# Fitting a nanobody to a Mucilaginibacter sulfurtransferase

A surface that mixes methionine and leucine with arginine and polar amides poses a double problem. A partner must cover the nonpolar side chains closely without stripping the neighbouring polar groups of water and leaving them unpaired. The site considered here, on a rhodanese-related sulfurtransferase from Mucilaginibacter, is such a surface, built mostly from helices. The binder is a 116-residue nanobody.

Target sequence: MSLLTELLLSPGTVVVDVRSPEEFNSGHAEASINIPLNELNTRLEELKQMKNIILCCASGMRSQMASQLLKQYGIDCCDGGSWVTIKNYSMN

Starting nanobody: QLQLVESGGGLVQAGGSMRLSCAASGSVSGYYMGWHRQAPGKQRELVAAIEAGLTAYDDSVKGRFTISRDNTKNTVYLQMNSLKVEDTAVYYCARDDWSPRGLNYWGQGTQVTVSS

Modelled complex:
């Protein structure tokens, strides 16, 4: 079982999709929430209260940037890559 | 079809500075724009990224590299200071795009070589 899969099964894990609201509304992993990349710095207090954060986006580029941003703010997180990959883990 | 063309690479001595440019055939405003690099035998890694005024950097370049953009010229820059031999790589510009086809765009790369 991969580290990502173990985190997805952990209580209190939140999948944060950093795509635009339009992209998110077109399709997203179940139980994920949308916090667009450009809003992360305004929602830090909300993010700090999450136990385990898995970040995702379309290609993995924005989620990788998001992970670096959260590290800069002292928030632990995991870069989960594509939301499609996250969705496939959840369905299995 | 969006084209990204990197320039400004070359040979530079350790401790030196260099600025890379990425000219886009379309808008860079409102999109993820990033610089990635690939050293010989390594996987491509994120160096710096910019979206909506936010910037993020890999820990290995923080404080030494600065990403910026000029929306009127559709150009993204990477200012590289205090260069180290370990910064030697091919540097790629990328745009991650919301699109029905889900495509992202890469340039052809520009070589940066830092000599001791």
């Amino acid at each position: 079982m991969s580290l990502l899969t173990e985190l997805l099964l952990s209580p209190g894990t939140v999948v944060v999709d950093v795509r635009s609201p339009e992209e998110f509304n077109s399709g997203h992993a179940e139980a994920s929430i949308n916090i667009p990349l450009n809003e992360l710095n305004t929602r830090l207090e909300e993010l700090k209260q999450m136990k385990n954060i898995i970040l995702c986006c379309a290609s993995g580029m924005r989620s990788q940037m998001a992970s670096q941003l959260l590290k800069q703010y002292g928030i632990d997180c995991c870069d989960g890559g594509s939301w499609v990959t996250i969705k496939n883990y959840s369905m299995n | 079809q969006l084209q990204l063309v990197e320039s400004g690479g070359g040979l530079v001595q350790a401790g030196g500075s260099m600025r890379l440019s990425c000219a886009a055939s379309g808008s860079v405003s409102g999109y993820y724009m990033g610089w990635h690099r690939q050293a010989p035998g390594k996987q491509r890694e994120l160096v710096a990224a910019i979206e909506a005024g936010l910037t993020a950097y890999d820990d290995s370049v923080k404080g030494r590299f600065t990403i910026s953009r000029d929306n009127t010229k559709n150009t993204v820059y990477l200012q590289m200071n205090s260069l180290k031999v370990e910064d030697t790589a091919v540097y790629y510009c990328a745009r991650d795009d919301w699109s029905p086809r889900g495509l992202n765009y890469w340039g052809q790369g520009t070589q940066v070589t830092v000599s001791s």

All structures and effects on binding are computed, reflecting how a predicted interface is judged, and none is measured. Residues are numbered sequentially along each chain, not by an antibody convention.

In the starting model, the target's Met61 is surrounded by the binder's Tyr32, Ala94, Asp96, Asn104 and Trp106. One helical turn along, the target's Met65 meets the binder's Tyr32, Ala49, Glu51 and Ala56. Each candidate is made from the incumbent, the best design so far, and compared with it.

## L54H

L54H is expected to weaken binding greatly. The binder's Leu54, in CDR2, rests against the target's Asn38 and Asn41. Histidine might seem a reasonable neighbour for two amides, but the candidate yields no reliable model of the complex. Its flat, polar ring may fit poorly where an aliphatic group lay. Leucine stays.

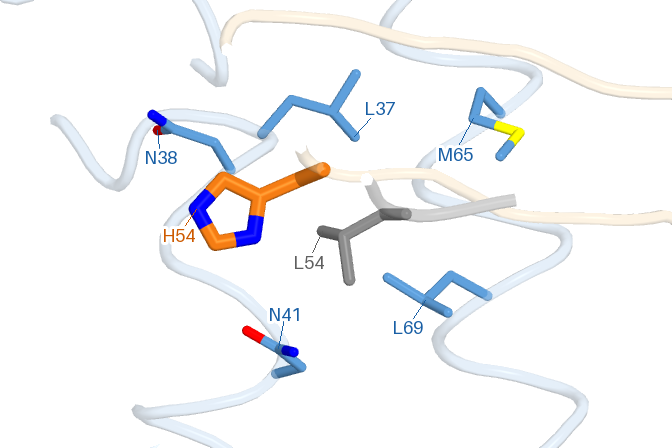
L54H near the target's Leu37, Asn38, Asn41 and Met65, with the old side chain gray, the new one orange and target residues blue. Each close-up shows one of several predicted models, with close polar atoms joined by dashes; only those that persist from model to model count as bonds in the text.

## I50A

Given I50A, the candidate is expected to fall far short of the incumbent. The binder's Ile50, in CDR2, only grazes the target's Met65, yet with alanine the complex can no longer be placed with confidence. So slight a contact does not explain the loss. Isoleucine, which is retained, may instead support the shape of CDR2.

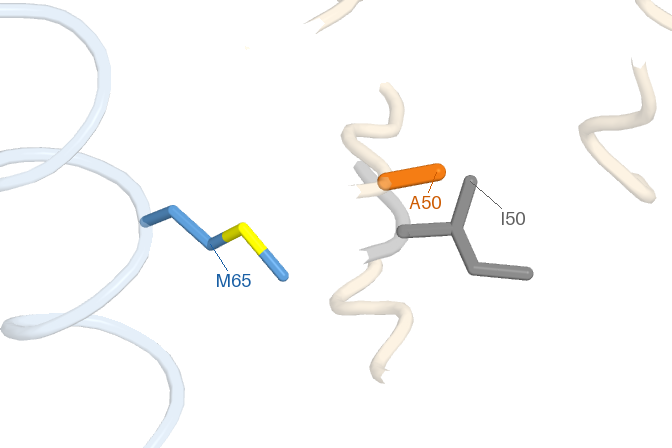
I50A beside the target's Met65.

## Y32F

For Y32F, the prediction is weaker binding than the incumbent's. The binder's Tyr32, in CDR1, lies across the target's Met61, Arg62 and Met65. Phenylalanine keeps the ring and drops only the hydroxyl, but its binding mode is uncertain. The hydroxyl probably contributes reach or polarity beside the arginine, although no hydrogen bond from it to the target is modelled. The change is set aside.

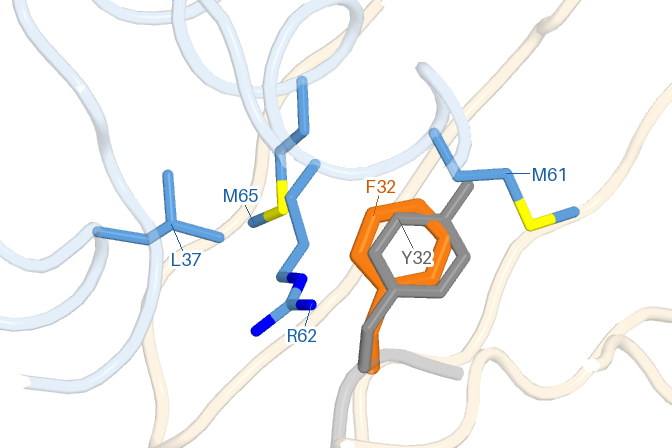
Y32F with the target's Leu37, Met61, Arg62 and Met65.

## Y57Q

The Y57Q change is predicted to leave affinity about the same. The binder's Tyr57, in CDR2, makes only glancing contact with the target's Gln68 and Gln72, and glutamine does likewise. A contact between the binder's Lys62 and the target's Gln72 disappears at little apparent cost. This side chain seems peripheral, and with no gain on offer the incumbent keeps tyrosine.

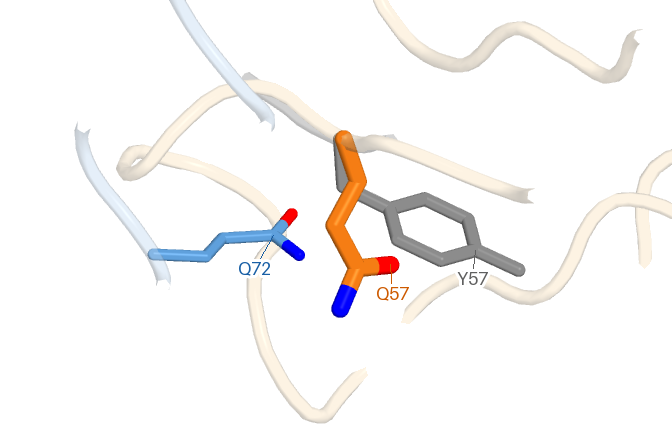
Y57Q next to the target's Gln72.

## A49L

A49L appears, in the model, to impair binding severely. The binder's Ala49, in CDR2, sets its methyl group against the target's Met65. Leucine suits methionine chemically, but no dependable arrangement emerges for this candidate. The likely reading is that the space is already full and three more carbons hold the surfaces apart. Alanine remains.

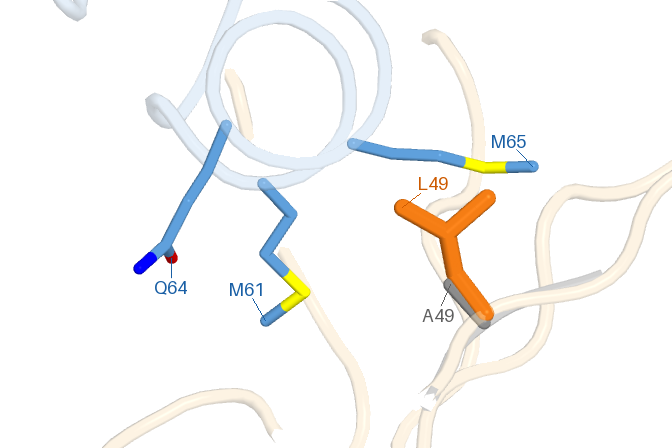
A49L laid onto the earlier design's pose, with the target's Met61, Gln64 and Met65.

## A56L

A56L is predicted to be strongly beneficial relative to the incumbent. The binder's Ala56, in CDR2, touches the target's Met65 and Leu69. Leucine keeps both partners and reaches Gln68 as well. Nearby, the binder's Leu46 gains the target's Met65, and its Leu54 gains Leu37 and Met65, while its Glu51 loses Met65 and its Lys62 loses Gln72.

The substitution that fails at position 49 apparently finds room here, covering more of the helix and drawing other nonpolar groups around the methionine. The A56L candidate becomes the incumbent.

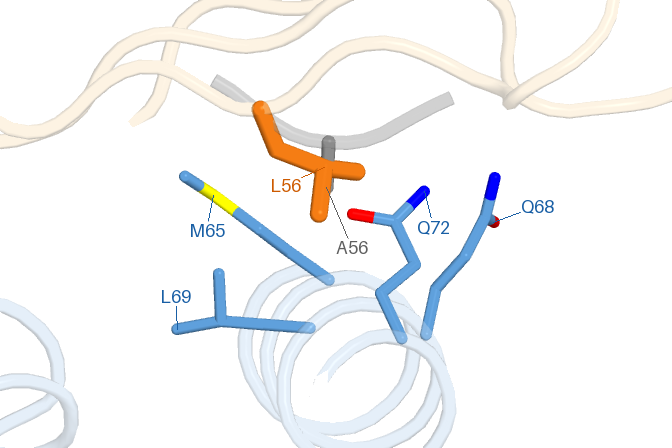
A56L facing the target's Met65, Gln68, Leu69 and Gln72.

## E51I

E51I is expected to weaken binding sharply. In the incumbent, the binder's Glu51, in CDR2, leans on the target's Leu37. A nonpolar replacement looks suitable for that partner, yet isoleucine leaves the docking unresolved. Branching close to the backbone, or the loss of a polar tip, may be responsible. Glutamate is kept.

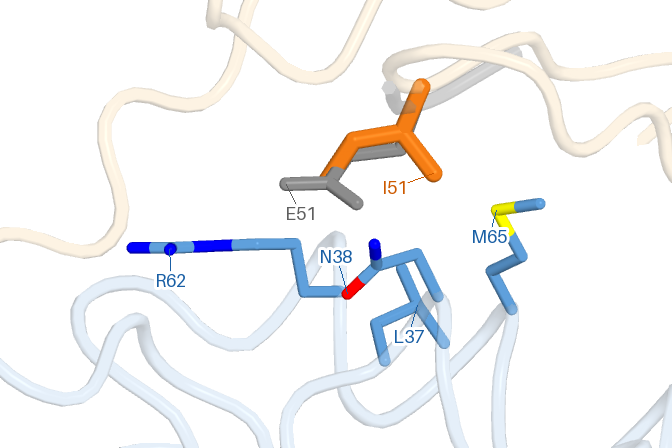
E51I superposed on the earlier design's pose, with the target's Leu37, Asn38, Arg62 and Met65.

## L56I

With L56I, predicted binding falls far below the incumbent's. The binder's Leu56 spans the target's Met65, Gln68 and Leu69, whereas its isomer gives no trustworthy complex. Because the two have the same size and similar hydrophobicity, shape is the probable cause: isoleucine branches one carbon nearer the backbone. Leu56 stays.

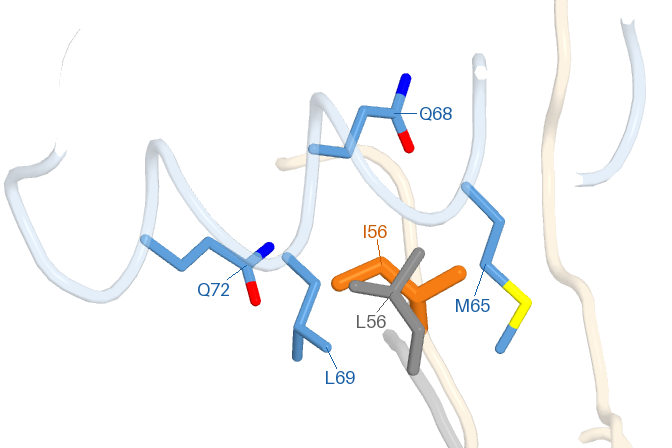
L56I with the target's Met65, Gln68, Leu69 and Gln72.

## Y32L

The computed verdict on Y32L is much weaker binding. Leucine replaces the binder's aromatic ring over the target's Met61, Arg62 and Met65, and the model no longer settles on a credible interface. An aromatic face can interact well with both methionine sulfur and arginine, which an aliphatic group presumably cannot match here. Tyrosine is retained.

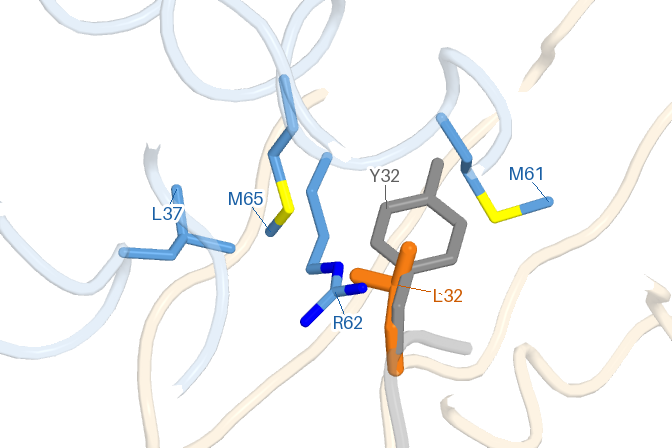
Y32L among the target's Leu37, Met61, Arg62 and Met65.

## L56V

The L56V change lowers predicted affinity. Valine still touches the target's Met65, Gln68 and Leu69, so the difference shows in its neighbours. The binder's Leu46 loses the target's Met65, and its Leu54 loses Leu37 and Met65, while its Glu51 regains Met65. This reverses much of the rearrangement seen with A56L and suggests that leucine acts partly by seating the surrounding residues. The incumbent stands.

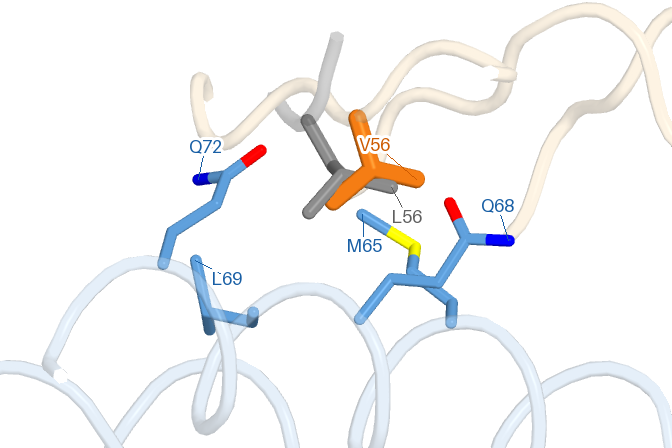
L56V against the target's Met65, Gln68, Leu69 and Gln72.

## Y32V

In the prediction, Y32V appears to impair binding greatly. Valine is probably too short to bridge the target's Met61, Arg62 and Met65 as the binder's Tyr32 does, although its own contacts cannot be assigned reliably. Both aliphatic replacements bring large losses and phenylalanine a plainer one, implying that ring and hydroxyl each matter. Tyr32 stays.

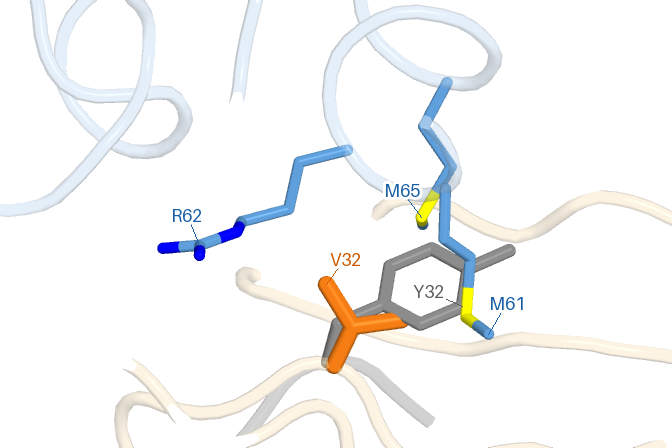
Y32V beside the target's Met61, Arg62 and Met65.

## L54Q

L54Q is predicted to be highly detrimental to binding. The binder's Leu54 now contacts the target's Leu37, Asn38 and Met65. Glutamine keeps Asn38 and forms a hydrogen bond to the backbone of Leu37, but gives up the packing against Leu37 and Met65. The binder's Leu46 also loses Met65. A new hydrogen bond must first repay the cost of removing water, and this one seemingly cannot make up for the lost nonpolar contact. The change is dropped.

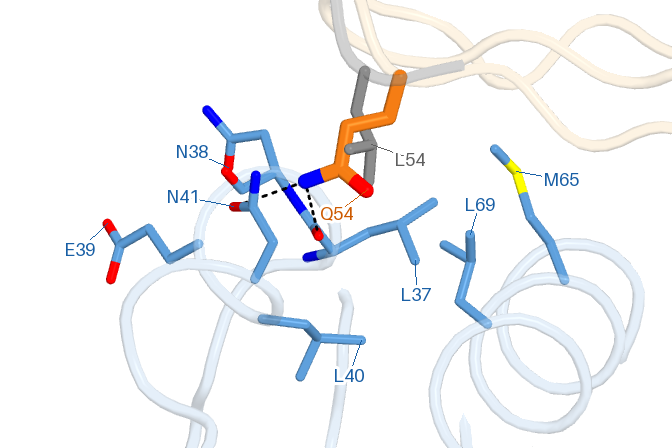
L54Q with the target's Leu37 through Asn41, Met65 and Leu69.

## D96W

D96W is expected to weaken binding by a wide margin. The binder's Asp96, in CDR3, forms a salt bridge with the target's Arg62, hydrogen-bonds to Ser59 and lies against Met61. With tryptophan, the bound orientation is in doubt. The change removes the charge and adds considerable bulk, and either could account for the loss. Aspartate remains.

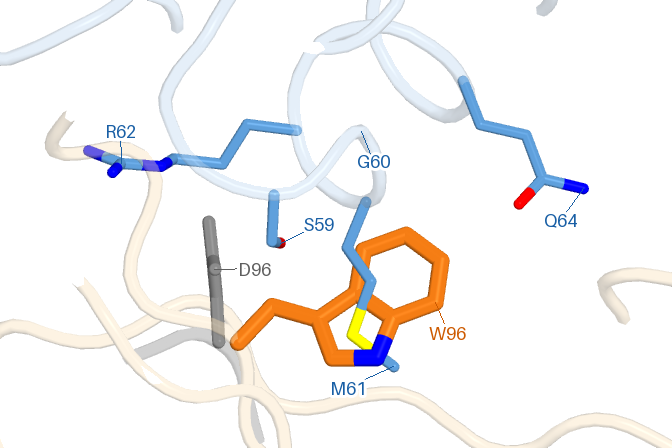
D96W laid onto the earlier design's pose, with the target's Ser59, Met61, Arg62 and Gln64.

## E51Y

Given E51Y, the candidate is expected to surpass the incumbent in binding. Where the binder's Glu51 touches only the target's Leu37, tyrosine covers Leu37, Arg62 and Met65 and hydrogen-bonds to Arg62. Its ring and hydroxyl plausibly serve both halves of this mixed patch, as isoleucine could not.

Elsewhere, the binder's Asn104 gains a hydrogen bond to the backbone of the target's Ser59, while Asp96 loses its bond to that serine. The binder's Leu54 and Trp98 part from the target's Asn38 and Glu23, respectively. The incumbent is now E51Y/A56L.

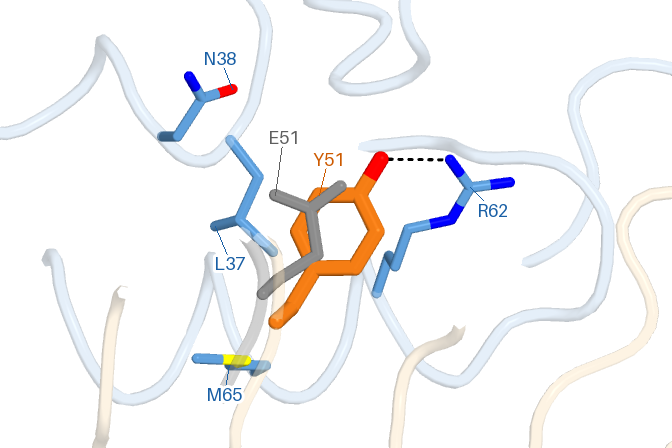
E51Y with the target's Leu37, Asn38, Arg62 and Met65.

## A49E

For A49E, the prediction is greatly weakened binding. Glutamate replaces the binder's small contact with the target's Met65, and no convincing complex results. Burying a charge against methionine would be costly, but uncharged leucine also fails here, so lack of room is the simpler shared explanation. Ala49 is kept.

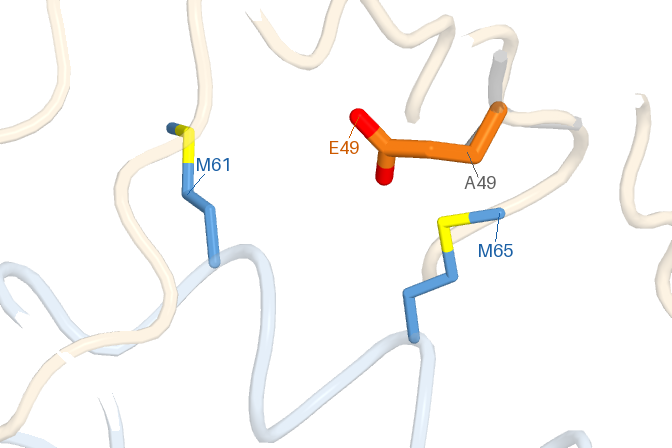
A49E superposed on the earlier design's pose, with the target's Met61 and Met65.

## L54V

The L54V change raises predicted affinity. In the incumbent, the binder's Leu54 meets the target's Leu37 and Met65. Valine holds both and recovers Asn38. It preserves the aliphatic character that histidine and glutamine lack, and its compact shape may sit better alongside the binder's Tyr51, though it is examined only in that background. The change is carried forward.

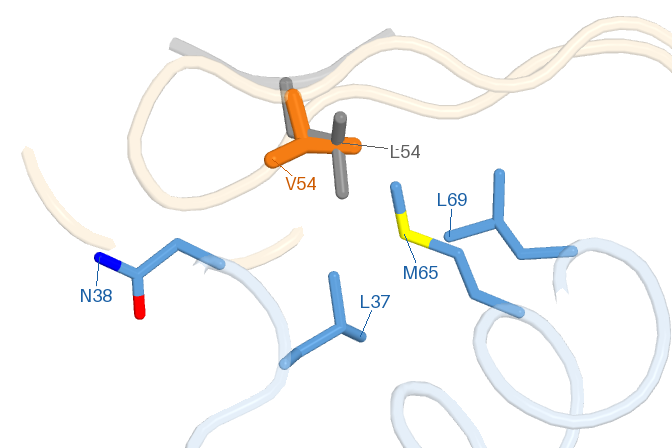
L54V near the target's Leu37, Asn38, Met65 and Leu69.

## E51Y/L54V/A56L

The best design of the series carries E51Y/L54V/A56L, all in CDR2. It is predicted to bind far better than the start, and its interface is modelled with confidence.

Final nanobody: QLQLVESGGGLVQAGGSMRLSCAASGSVSGYYMGWHRQAPGKQRELVAAIYAGVTLYDDSVKGRFTISRDNTKNTVYLQMNSLKVEDTAVYYCARDDWSPRGLNYWGQGTQVTVSS

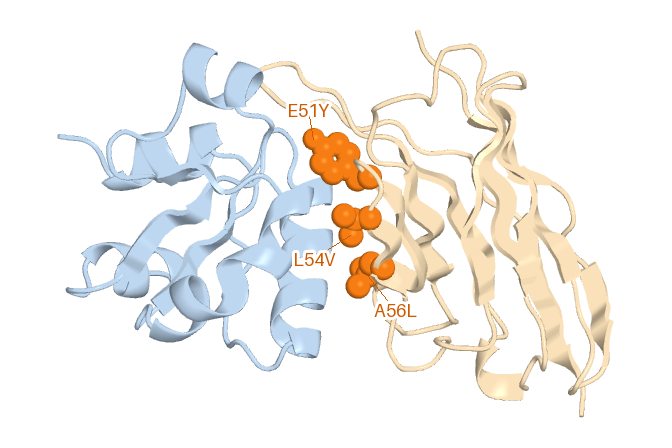
The whole final complex, with the target pale blue, the binder pale orange and the side chains of E51Y/L54V/A56L as orange spheres.

## What this target wants from a binder

The predictions favor close, well-shaped nonpolar cover around the target's Met65, Leu37 and Leu69. On the binder, that means leucine at 56, a compact aliphatic residue such as valine at 54 and a small alanine at 49, with Ile50 retained beside it.

Where the target's methionines adjoin Arg62, the predictions favor tyrosines at binder positions 32 and 51, with Asp96 supplying the countercharge. The binder's Ala94, Asn104 and Trp106 complete the modelled enclosure of the target's Met61, although no candidate varies them. Position 57, at the rim, tolerates glutamine.

The changes to avoid, on these predictions, are bulk at 49, polar residues at 54, branching next to the backbone at 51 or 56, loss of the ring or hydroxyl at 32, and a large neutral group in place of Asp96. Hydrophobicity alone is a poor guide, because each position appears to call for its own size and shape.